# Side-chain changes in a minibinder against a DUF6869 protein

A tryptophan marked the binding site on the target, a DUF6869 domain-containing protein from Rhodobacterales. It sat in a helix, with leucines and acidic residues nearby, facing a 71-residue helical minibinder.

Target sequence: MIPRATVAAALDLPADTDALPEGDLPVDRLARRMLDAMARPDTDETNLWTLDLFHHLCRSAPDLALDTVLAMLDAAPDSAAEIGAGPLTDLMTASGAEVIDRIEGDDRPALTDALREVDATTFEHPFLRARIEAAQG

Starting binder sequence: MKGLSRREGKELYERRYRRFLRRKEAFRKELRRLAAAEAERAGEEADRRLARREIRKFFEKYLPPLAQPNW

Computed backbone of the complex, before any changes:
């Protein structure tokens, strides 16, 4: 669950906003809306707010961002390349050190496929880069 | 769509994200302009009412699921 207050903060909304639904945002719901946004035509802005929220989660709550990536991979394993190139790359760039242990312990084939789309050469920290490369197989 | 290279996939994701950021920043500038004009006429409480109304309109346009009762 992503706290409602976290969503409000990420979208630059007041804490008492009535522009958001009541309750916390389920991770699997965020994942499905992100997949929808990524699949739409380039001119369609439906669900683009989820990309802004995810960008924020990569920096403020990396474990929730990883939970969201894993939910996206479970819902759409055939999109692993797009999930890897976009959202997973953003997460690894922002907070790779915070999530690499969980990534190494996960055996989803779709996660390995997504990791292969992360360009490890862009990571300056040599130990993190080596761990990413090893997880790419 | 499935034929995108790693670079193309990353660029498409980032372009969509930046487009929403540009919409949000344009909205914030307009909100500040409207709030300043309202503060000259009607005071601080009217500013808060305007901001709530305009924020809701903005997100209803870009967050159609939020116009429904659930995420």
């Amino acid at each position: 669950m992503i706290p409602r207050a976290t969503v409000a903060a990420a979208l630059d909304l007041p804490a008492d906003t009535d522009a958001l639904p009541e309750g916390d945002l389920p991770v699997d719901r965020l994942a499905r809306r992100m997949l929808d946004a990524m699949a739409r035509p380039d001119t369609d802005e439906t669900n683009l707010w989820t990309l802004d929220l995810f960008h924020h989660l990569c920096r403020s709550a990396p474990d929730l961002a990883l939970d969201t990536v894993l939910a996206m991979l479970d819902a759409a394993p055939d999109s692993a390349a797009e999930i890897g190139a976009g959202p997973l790359t953003d997460l690894m760039t922002a907070s790779g050190a915070e999530v690499i242990d969980r990534i190494e312990g996960d055996d989803r084939p779709a996660l390995t496929d997504a990791l292969r789309e992360v360009d490890a050469t862009t990571f300056e920290h040599p130990f993190l880069r080596a761990r990413i490369e090893a997880a790419q197989g | 769509m499935k034929g995108l290279s790693r670079r193309e996939g990353k660029e498409l994701y980032e372009r969509r994200y930046r487009r929403f950021l540009r919409r949000k920043e344009a909205f914030r500038k307009e909100l500040r302009r409207l709030a300043a004009a309202e503060a000259e006429r009607a005071g601080e409480e009217a500013d808060r009412r305007l901001a709530r109304r305009e924020i809701r309109k903005f997100f209803e346009k870009y967050l159609p699921p939020l116009a429904q009762p659930n995420w």

That tryptophan, target W49, was touched by binder F20 from helix 1, L63 from the loop after helix 2, and W71 at the end of the chain. Every mutation below was made in the binder and compared with the working design, meaning the best one up to that point. All structures and changes in binding described here were computed, and none was seen in an experiment.

Trial 1. P65N left predicted affinity about where it was. The proline, in helix 3, had no steady contact with the target, whereas asparagine lay against target R33 and hydrogen-bonded to N47. Binder L12 also gained contact with target D42, and binder L66 with target W49. These additions brought no clear benefit, and proline stayed.

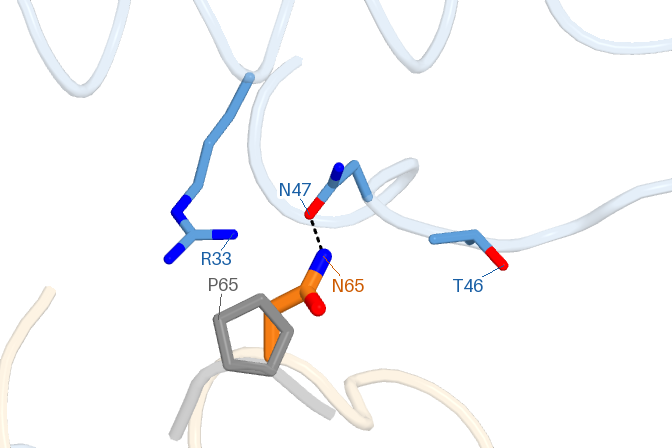
P65N beside target R33, T46 and N47, with the old side chain in gray, the new one in orange and target residues in blue. Here and below, any dashes link polar atoms that lie close in one sampled model; the text follows the consensus of the predictions, so the two can differ.

Trial 2. With Y13D, predicted affinity decreased. This helix 1 tyrosine had rested on target L51, G86 and P87, a largely nonpolar surface suited to a broad ring. The variant could not be placed reliably on the target, so its contacts were unknown, but a short, charged aspartate probably covered that surface poorly.

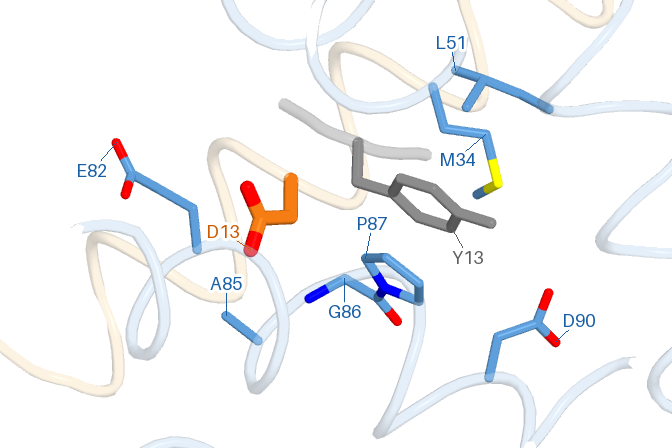
Y13D laid onto the earlier design's pose, near target L51, G86, P87 and D90.

Trial 3. R6N was predicted to bind worse. Near the start of helix 1, the arginine had hydrogen-bonded to the backbone of target R116 and E117 and formed a salt bridge with D119. Asparagine has neither its reach nor its charge, a plausible cause, although the variant's position remained uncertain.

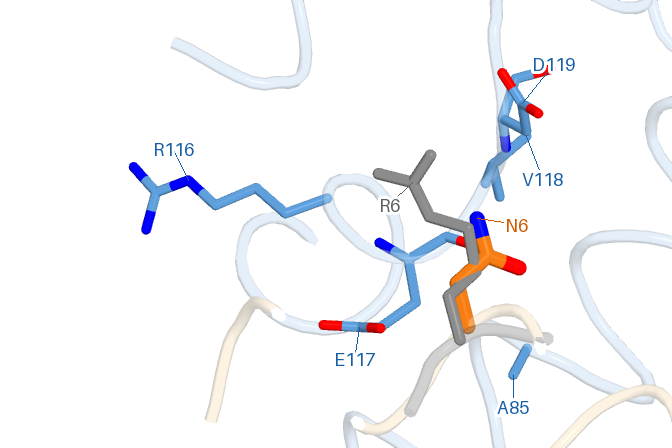
R6N with target R116, E117 and D119.

Trial 4. L12H decreased predicted affinity. The leucine, in helix 1, had only grazed target D42, and no dependable model of the histidine complex emerged. The contacts did not explain this loss.

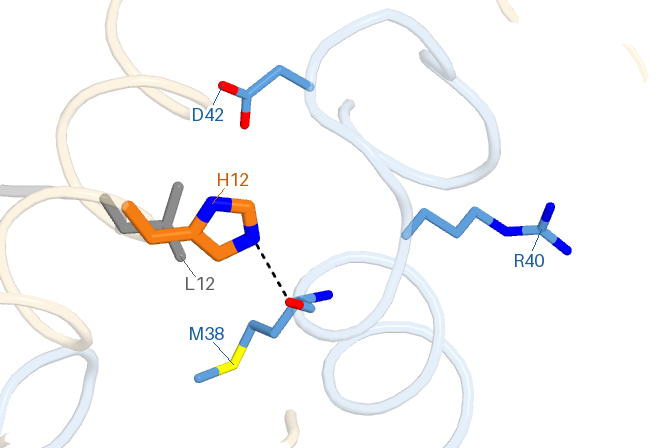
L12H near target M38, R40 and D42.

Trial 5. The R16F variant was predicted to bind worse. From helix 1, the arginine had hydrogen-bonded to the backbone of target M38 and R40 while leaning on M38 and L48. Phenylalanine offers nonpolar bulk but cannot donate hydrogen bonds to backbone carbonyls. Its placement was unresolved, yet the result suggested that bulk alone was insufficient.

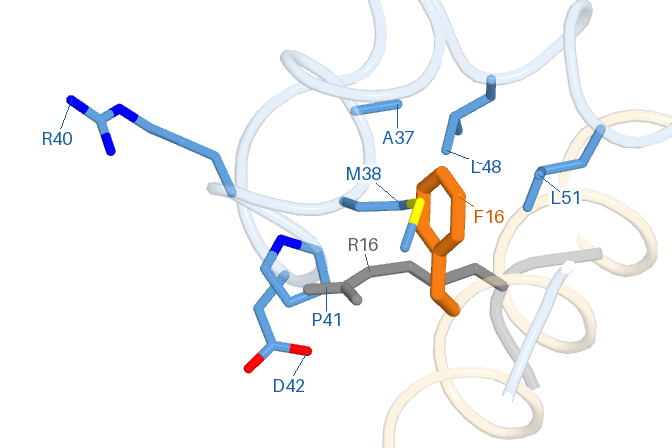
R16F among target A37, M38, R40 and L48.

Trial 6. R16D also lowered predicted affinity, and gave no trustworthy binding geometry. Like phenylalanine, aspartate cannot donate the arginine's hydrogen bonds, and it would bring negative charge near target D42. Together, the two replacements pointed to a need for a long, positively charged donor, and R16 remained.

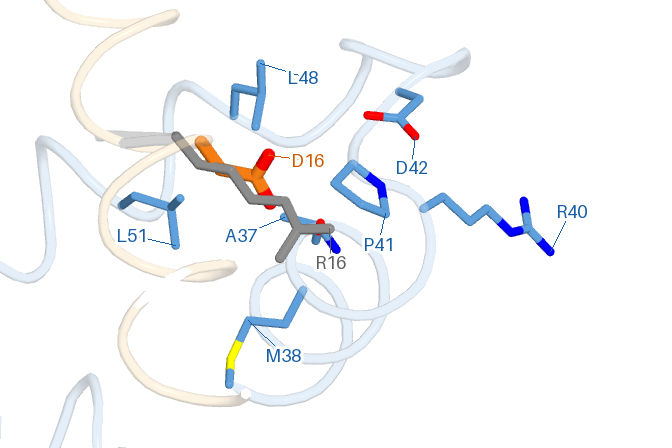
R16D among target M38, R40, D42 and L48.

Trial 7. Predicted affinity decreased with W71N. The binder's terminal tryptophan had nestled among target V7, L20, P21, D24, L25 and W49, hydrogen-bonding to the backbone of G23 and D24. Its own backbone bonded to target R29 and R33. The variant's arrangement was uncertain, but asparagine, though able to form hydrogen bonds, presumably left much of this pocket empty.

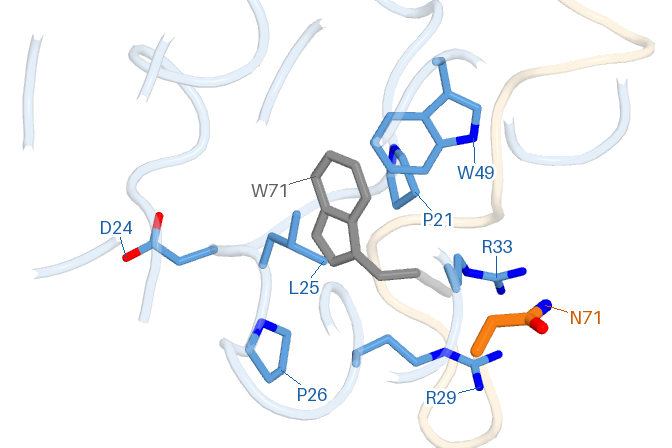
W71N superimposed on the earlier design's pose, with target P21, D24, L25, R29, R33 and W49.

Trial 8. W71H was predicted to bind far worse. Histidine keeps an aromatic ring and an NH group, but is smaller and more polar than tryptophan. Both replacements were consistent with a need for the full indole against target L20, P21 and L25. Without a reliable structure for either, it was unclear why histidine cost so much.

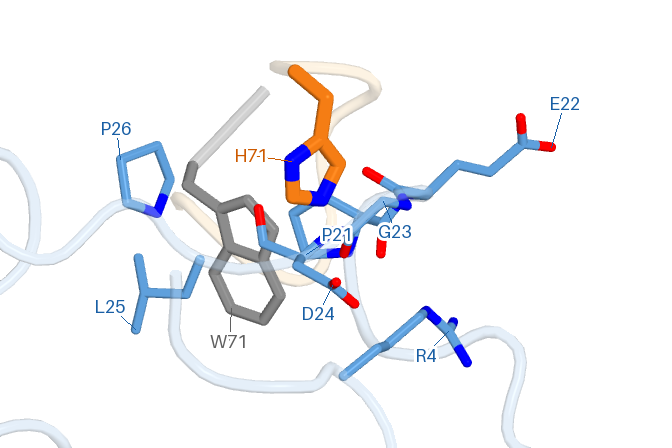
W71H superimposed on the earlier design's pose, with target P21, G23, D24 and L25.

Trial 9. L63M increased predicted affinity. Leucine in this loop had touched target W49, and methionine kept that contact while also reaching target L20. Its longer, flexible side chain may have fitted this nonpolar patch more closely. Nearby, binder Y62 gained a backbone-to-backbone hydrogen bond with target N47, and binder P64 met target T46 and bonded through its backbone to R33. Binder L66 lost contact with target L20. L63M entered the working design.

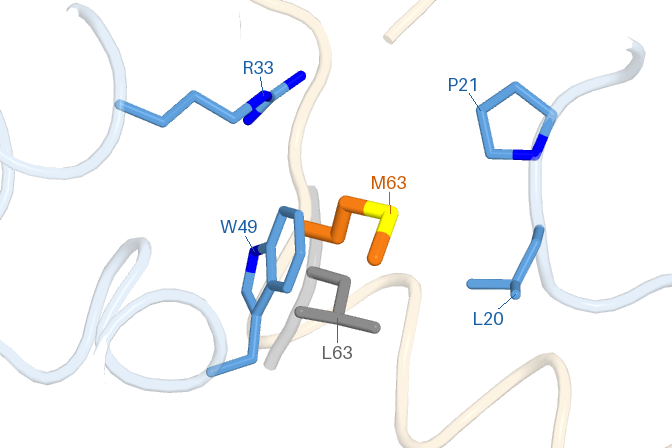
L63M with target L20, P21, R33 and W49.

Trial 10. F59A caused a large decrease in predicted affinity. The helix 2 phenylalanine had lain against target L11 and L13. No convincing placement was found for the variant, but alanine's lone methyl group could hardly span those leucines, so lost hydrophobic packing was the likely cause.

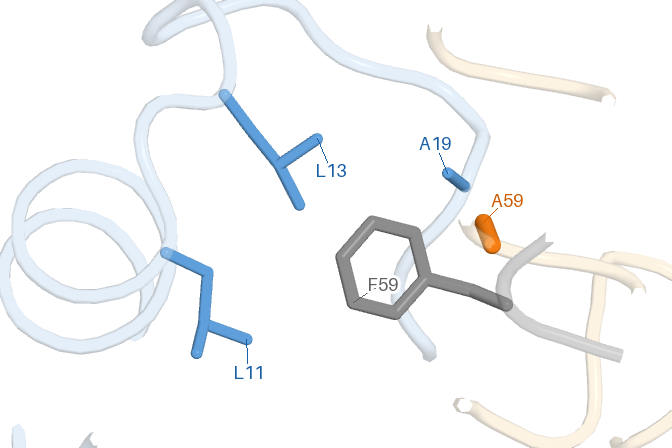
F59A facing target L11, L13 and A19.

Trial 11. With R15F, the binder was predicted to bind far worse. This helix 1 arginine had formed a salt bridge with D42 in a target loop. Phenylalanine would remove that pairing and put a nonpolar ring beside a carboxylate. That could account for the drop, though the new complex was too uncertain to confirm it.

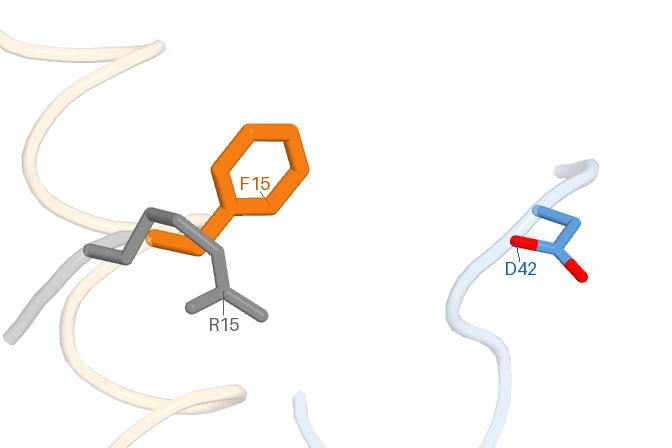
R15F next to target D42.

Trial 12. Y17H was predicted to bind about as well as the working design. Both rings reached from helix 1 to target L51, D52 and H55, but tyrosine hydrogen-bonded to H55 and histidine to D52. Preserved packing and an exchanged polar partner plausibly made this an even trade. Tyrosine was retained.

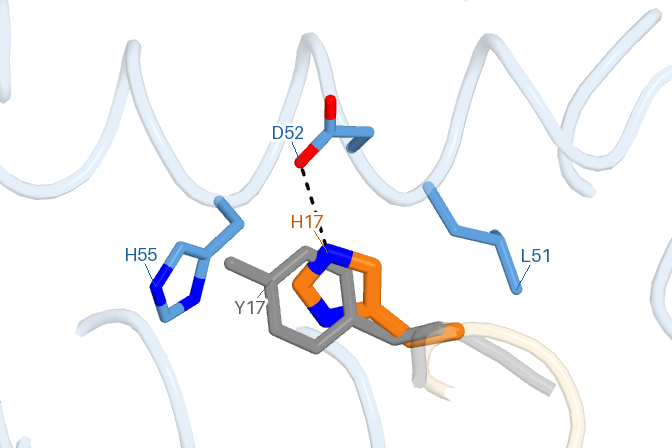
Y17H against target L51, D52 and H55.

Trial 13. Y13L sharply decreased predicted affinity, and the variant's contacts could not be established. Leucine is nonpolar, but its branched shape differs from the flat ring that had covered target L51, G86 and P87. Read alongside Y13D, this suggested that the position needed tyrosine's shape, and perhaps its hydroxyl, beyond simple hydrophobicity.

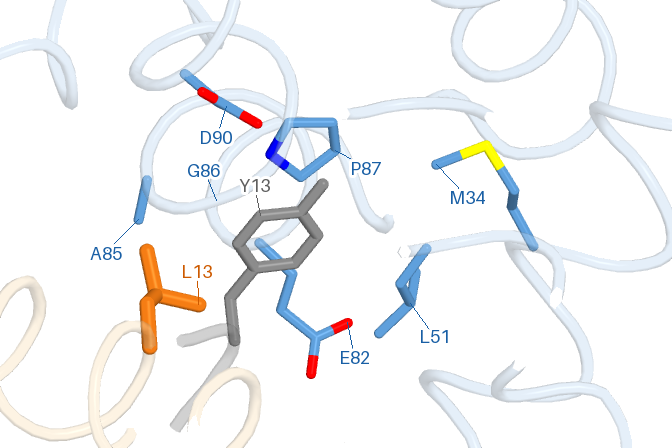
Y13L laid onto the earlier design's pose, near target L51, G86, P87 and D90.

Trial 14. R28L was predicted to bind better. This helix 1 arginine had formed a salt bridge with target D12 in the starting design, but by now only brushed it, as did the leucine. The mutation therefore gave up little, while binder K24 gained packing against target L11. A small adjustment of the helix may have helped, though the contacts at position 28 offered no explanation. The working design became L63M/R28L.

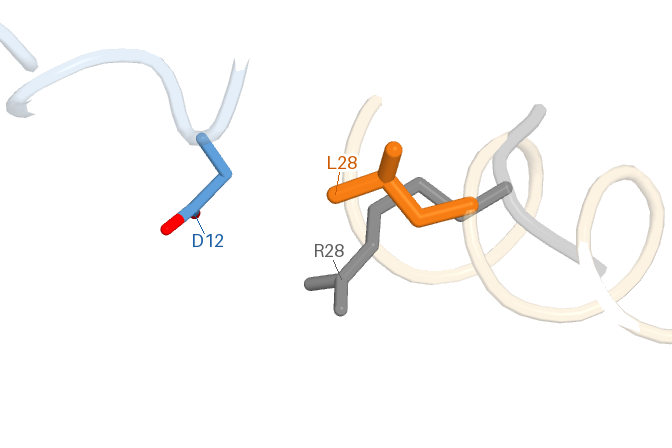
R28L beside target D12.

Trial 15. Predicted affinity fell steeply with F20I. The phenylalanine had projected from helix 1 onto target L48, W49 and D52, in the middle of the site. Isoleucine is shorter and branches close to the backbone, so it probably could not cover the same surface. The variant had no well-defined bound position.

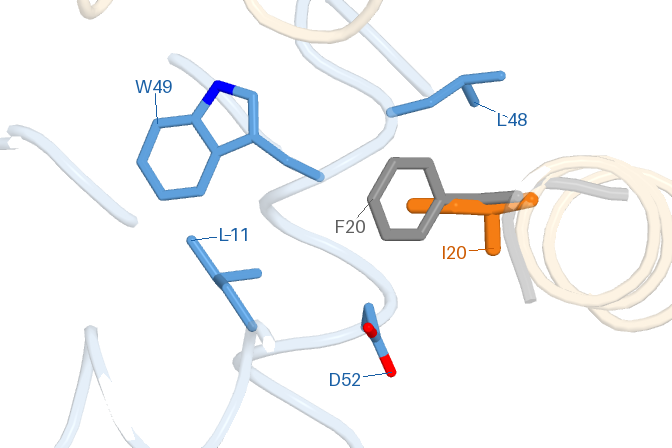
F20I with target L11, L48, W49 and D52.

Trial 16. P69G produced a large increase in predicted affinity. The proline, in the final loop, had no stable target contact, and glycine only skimmed target P21. Other changes appeared in helix 1: binder K10 moved from target T89 to A85, and binder Y13 gained contact with target M38. Binder R16 exchanged packing on target M38 for a hydrogen bond to the A37 backbone, while binder R6 lost its salt bridge with target D119. Glycine's backbone freedom may have let the tail and helix settle more comfortably, but local contacts did not account for the gain. The working design became L63M/R28L/P69G.

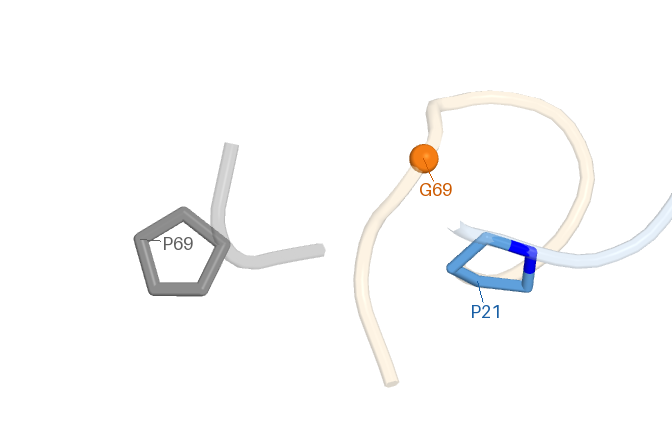
P69G near target P21, with the old binder laid onto the new pose.

Trial 17. R6K made little difference to predicted affinity. The arginine now packed against target E117 and formed a salt bridge with it. Lysine kept only the packing, while binder R19 gained a salt bridge with target E45. Given the earlier loss with asparagine, a long, positive side chain seemed to matter more than any particular bridge. Arginine stayed.

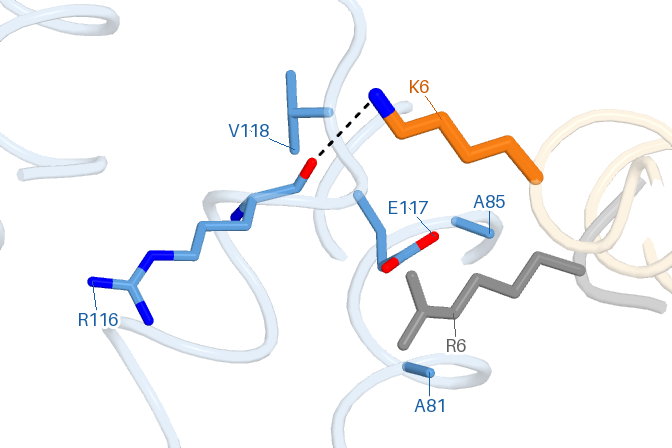
R6K near target A85, R116 and E117.

Trial 18. L66M was predicted to bind worse. The helix 3 leucine had touched target P21 and W49, whereas methionine touched L20 and P21. Binder I55 gained contact with target A19, and binder K10, Y13 and R16 reversed the contact changes that had accompanied P69G. Either leaving W49 or this wider shift could have been responsible, and leucine was kept.

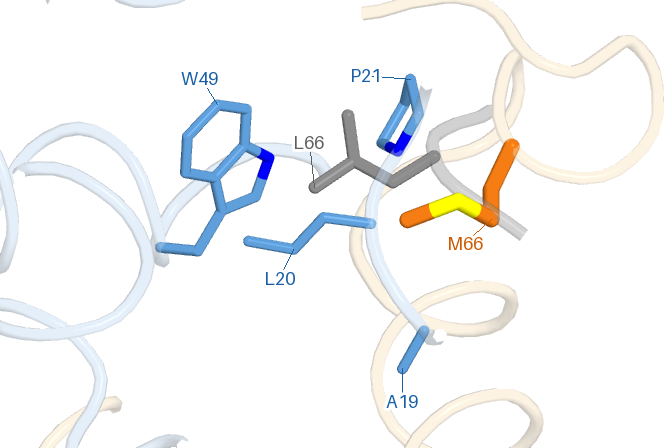
L66M with target A19, L20, P21 and W49.

Trial 19. After P65Q, predicted affinity was essentially unchanged. By this stage the proline rested on target R33 and T46, and glutamine retained only R33. Binder R6 regained its salt bridge with target D119, while binder K10, Y13 and R16 shifted just as they had with L66M. Because that shift came without a net penalty here, it seemed an incomplete explanation for the effects of L66M or P69G. The mutation was not carried forward.

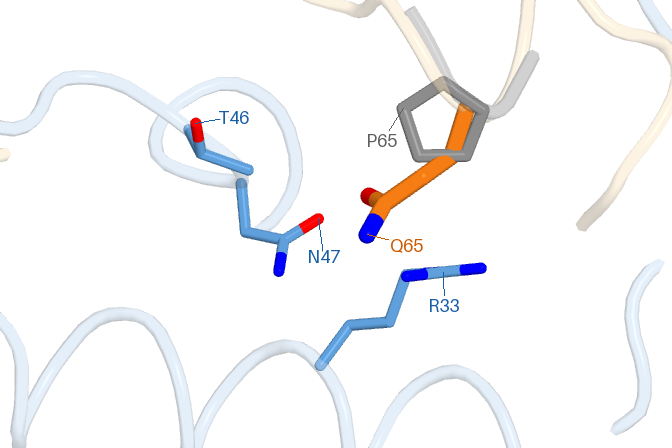
P65Q beside target R33, T46 and N47.

The best design overall carried R28L/L63M/P69G. It was predicted to bind far better than the starting design, and its interface was modelled with confidence.

Final binder sequence: MKGLSRREGKELYERRYRRFLRRKEAFLKELRRLAAAEAERAGEEADRRLARREIRKFFEKYMPPLAQGNW

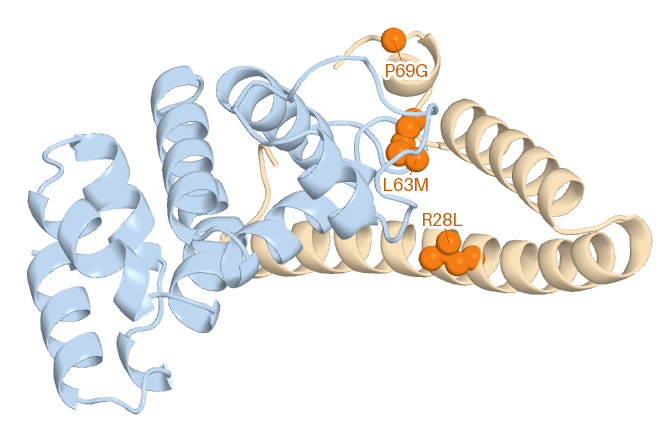
The whole final complex, with the target in pale blue, the binder in pale orange and the side chains changed by R28L/L63M/P69G as orange spheres.

The predictions favored a binder built around large aromatic side chains. In the final model, binder Y13 covered target M38, L51, G86 and P87 and hydrogen-bonded to D90, and binder F20 sat on target L11, L48, W49 and D52. Binder F59 met target L13, A19 and L20, while binder W71 lay along the target loop from L20 to P26. Every smaller replacement tried at these positions lowered predicted affinity, even the nonpolar ones.

Around these rings, the predictions favored long, positive side chains on binder helix 1: arginine at 15 near target D42, arginine at 16 for the target backbone at A37, M38 and R40, and arginine or lysine at 6 near target E117. Elsewhere in the binder, they favored methionine at 63 and leucine at 66 against target W49, along with leucine at 28 and glycine at 69, which helped despite scant direct contact. Position 17 accepted tyrosine or histidine, and position 65 accepted proline, asparagine or glutamine. The changes to avoid, by these predictions, were shrinking the aromatic anchors, removing the positive charge at 6, 15 or 16, and placing histidine at 12 or methionine at 66.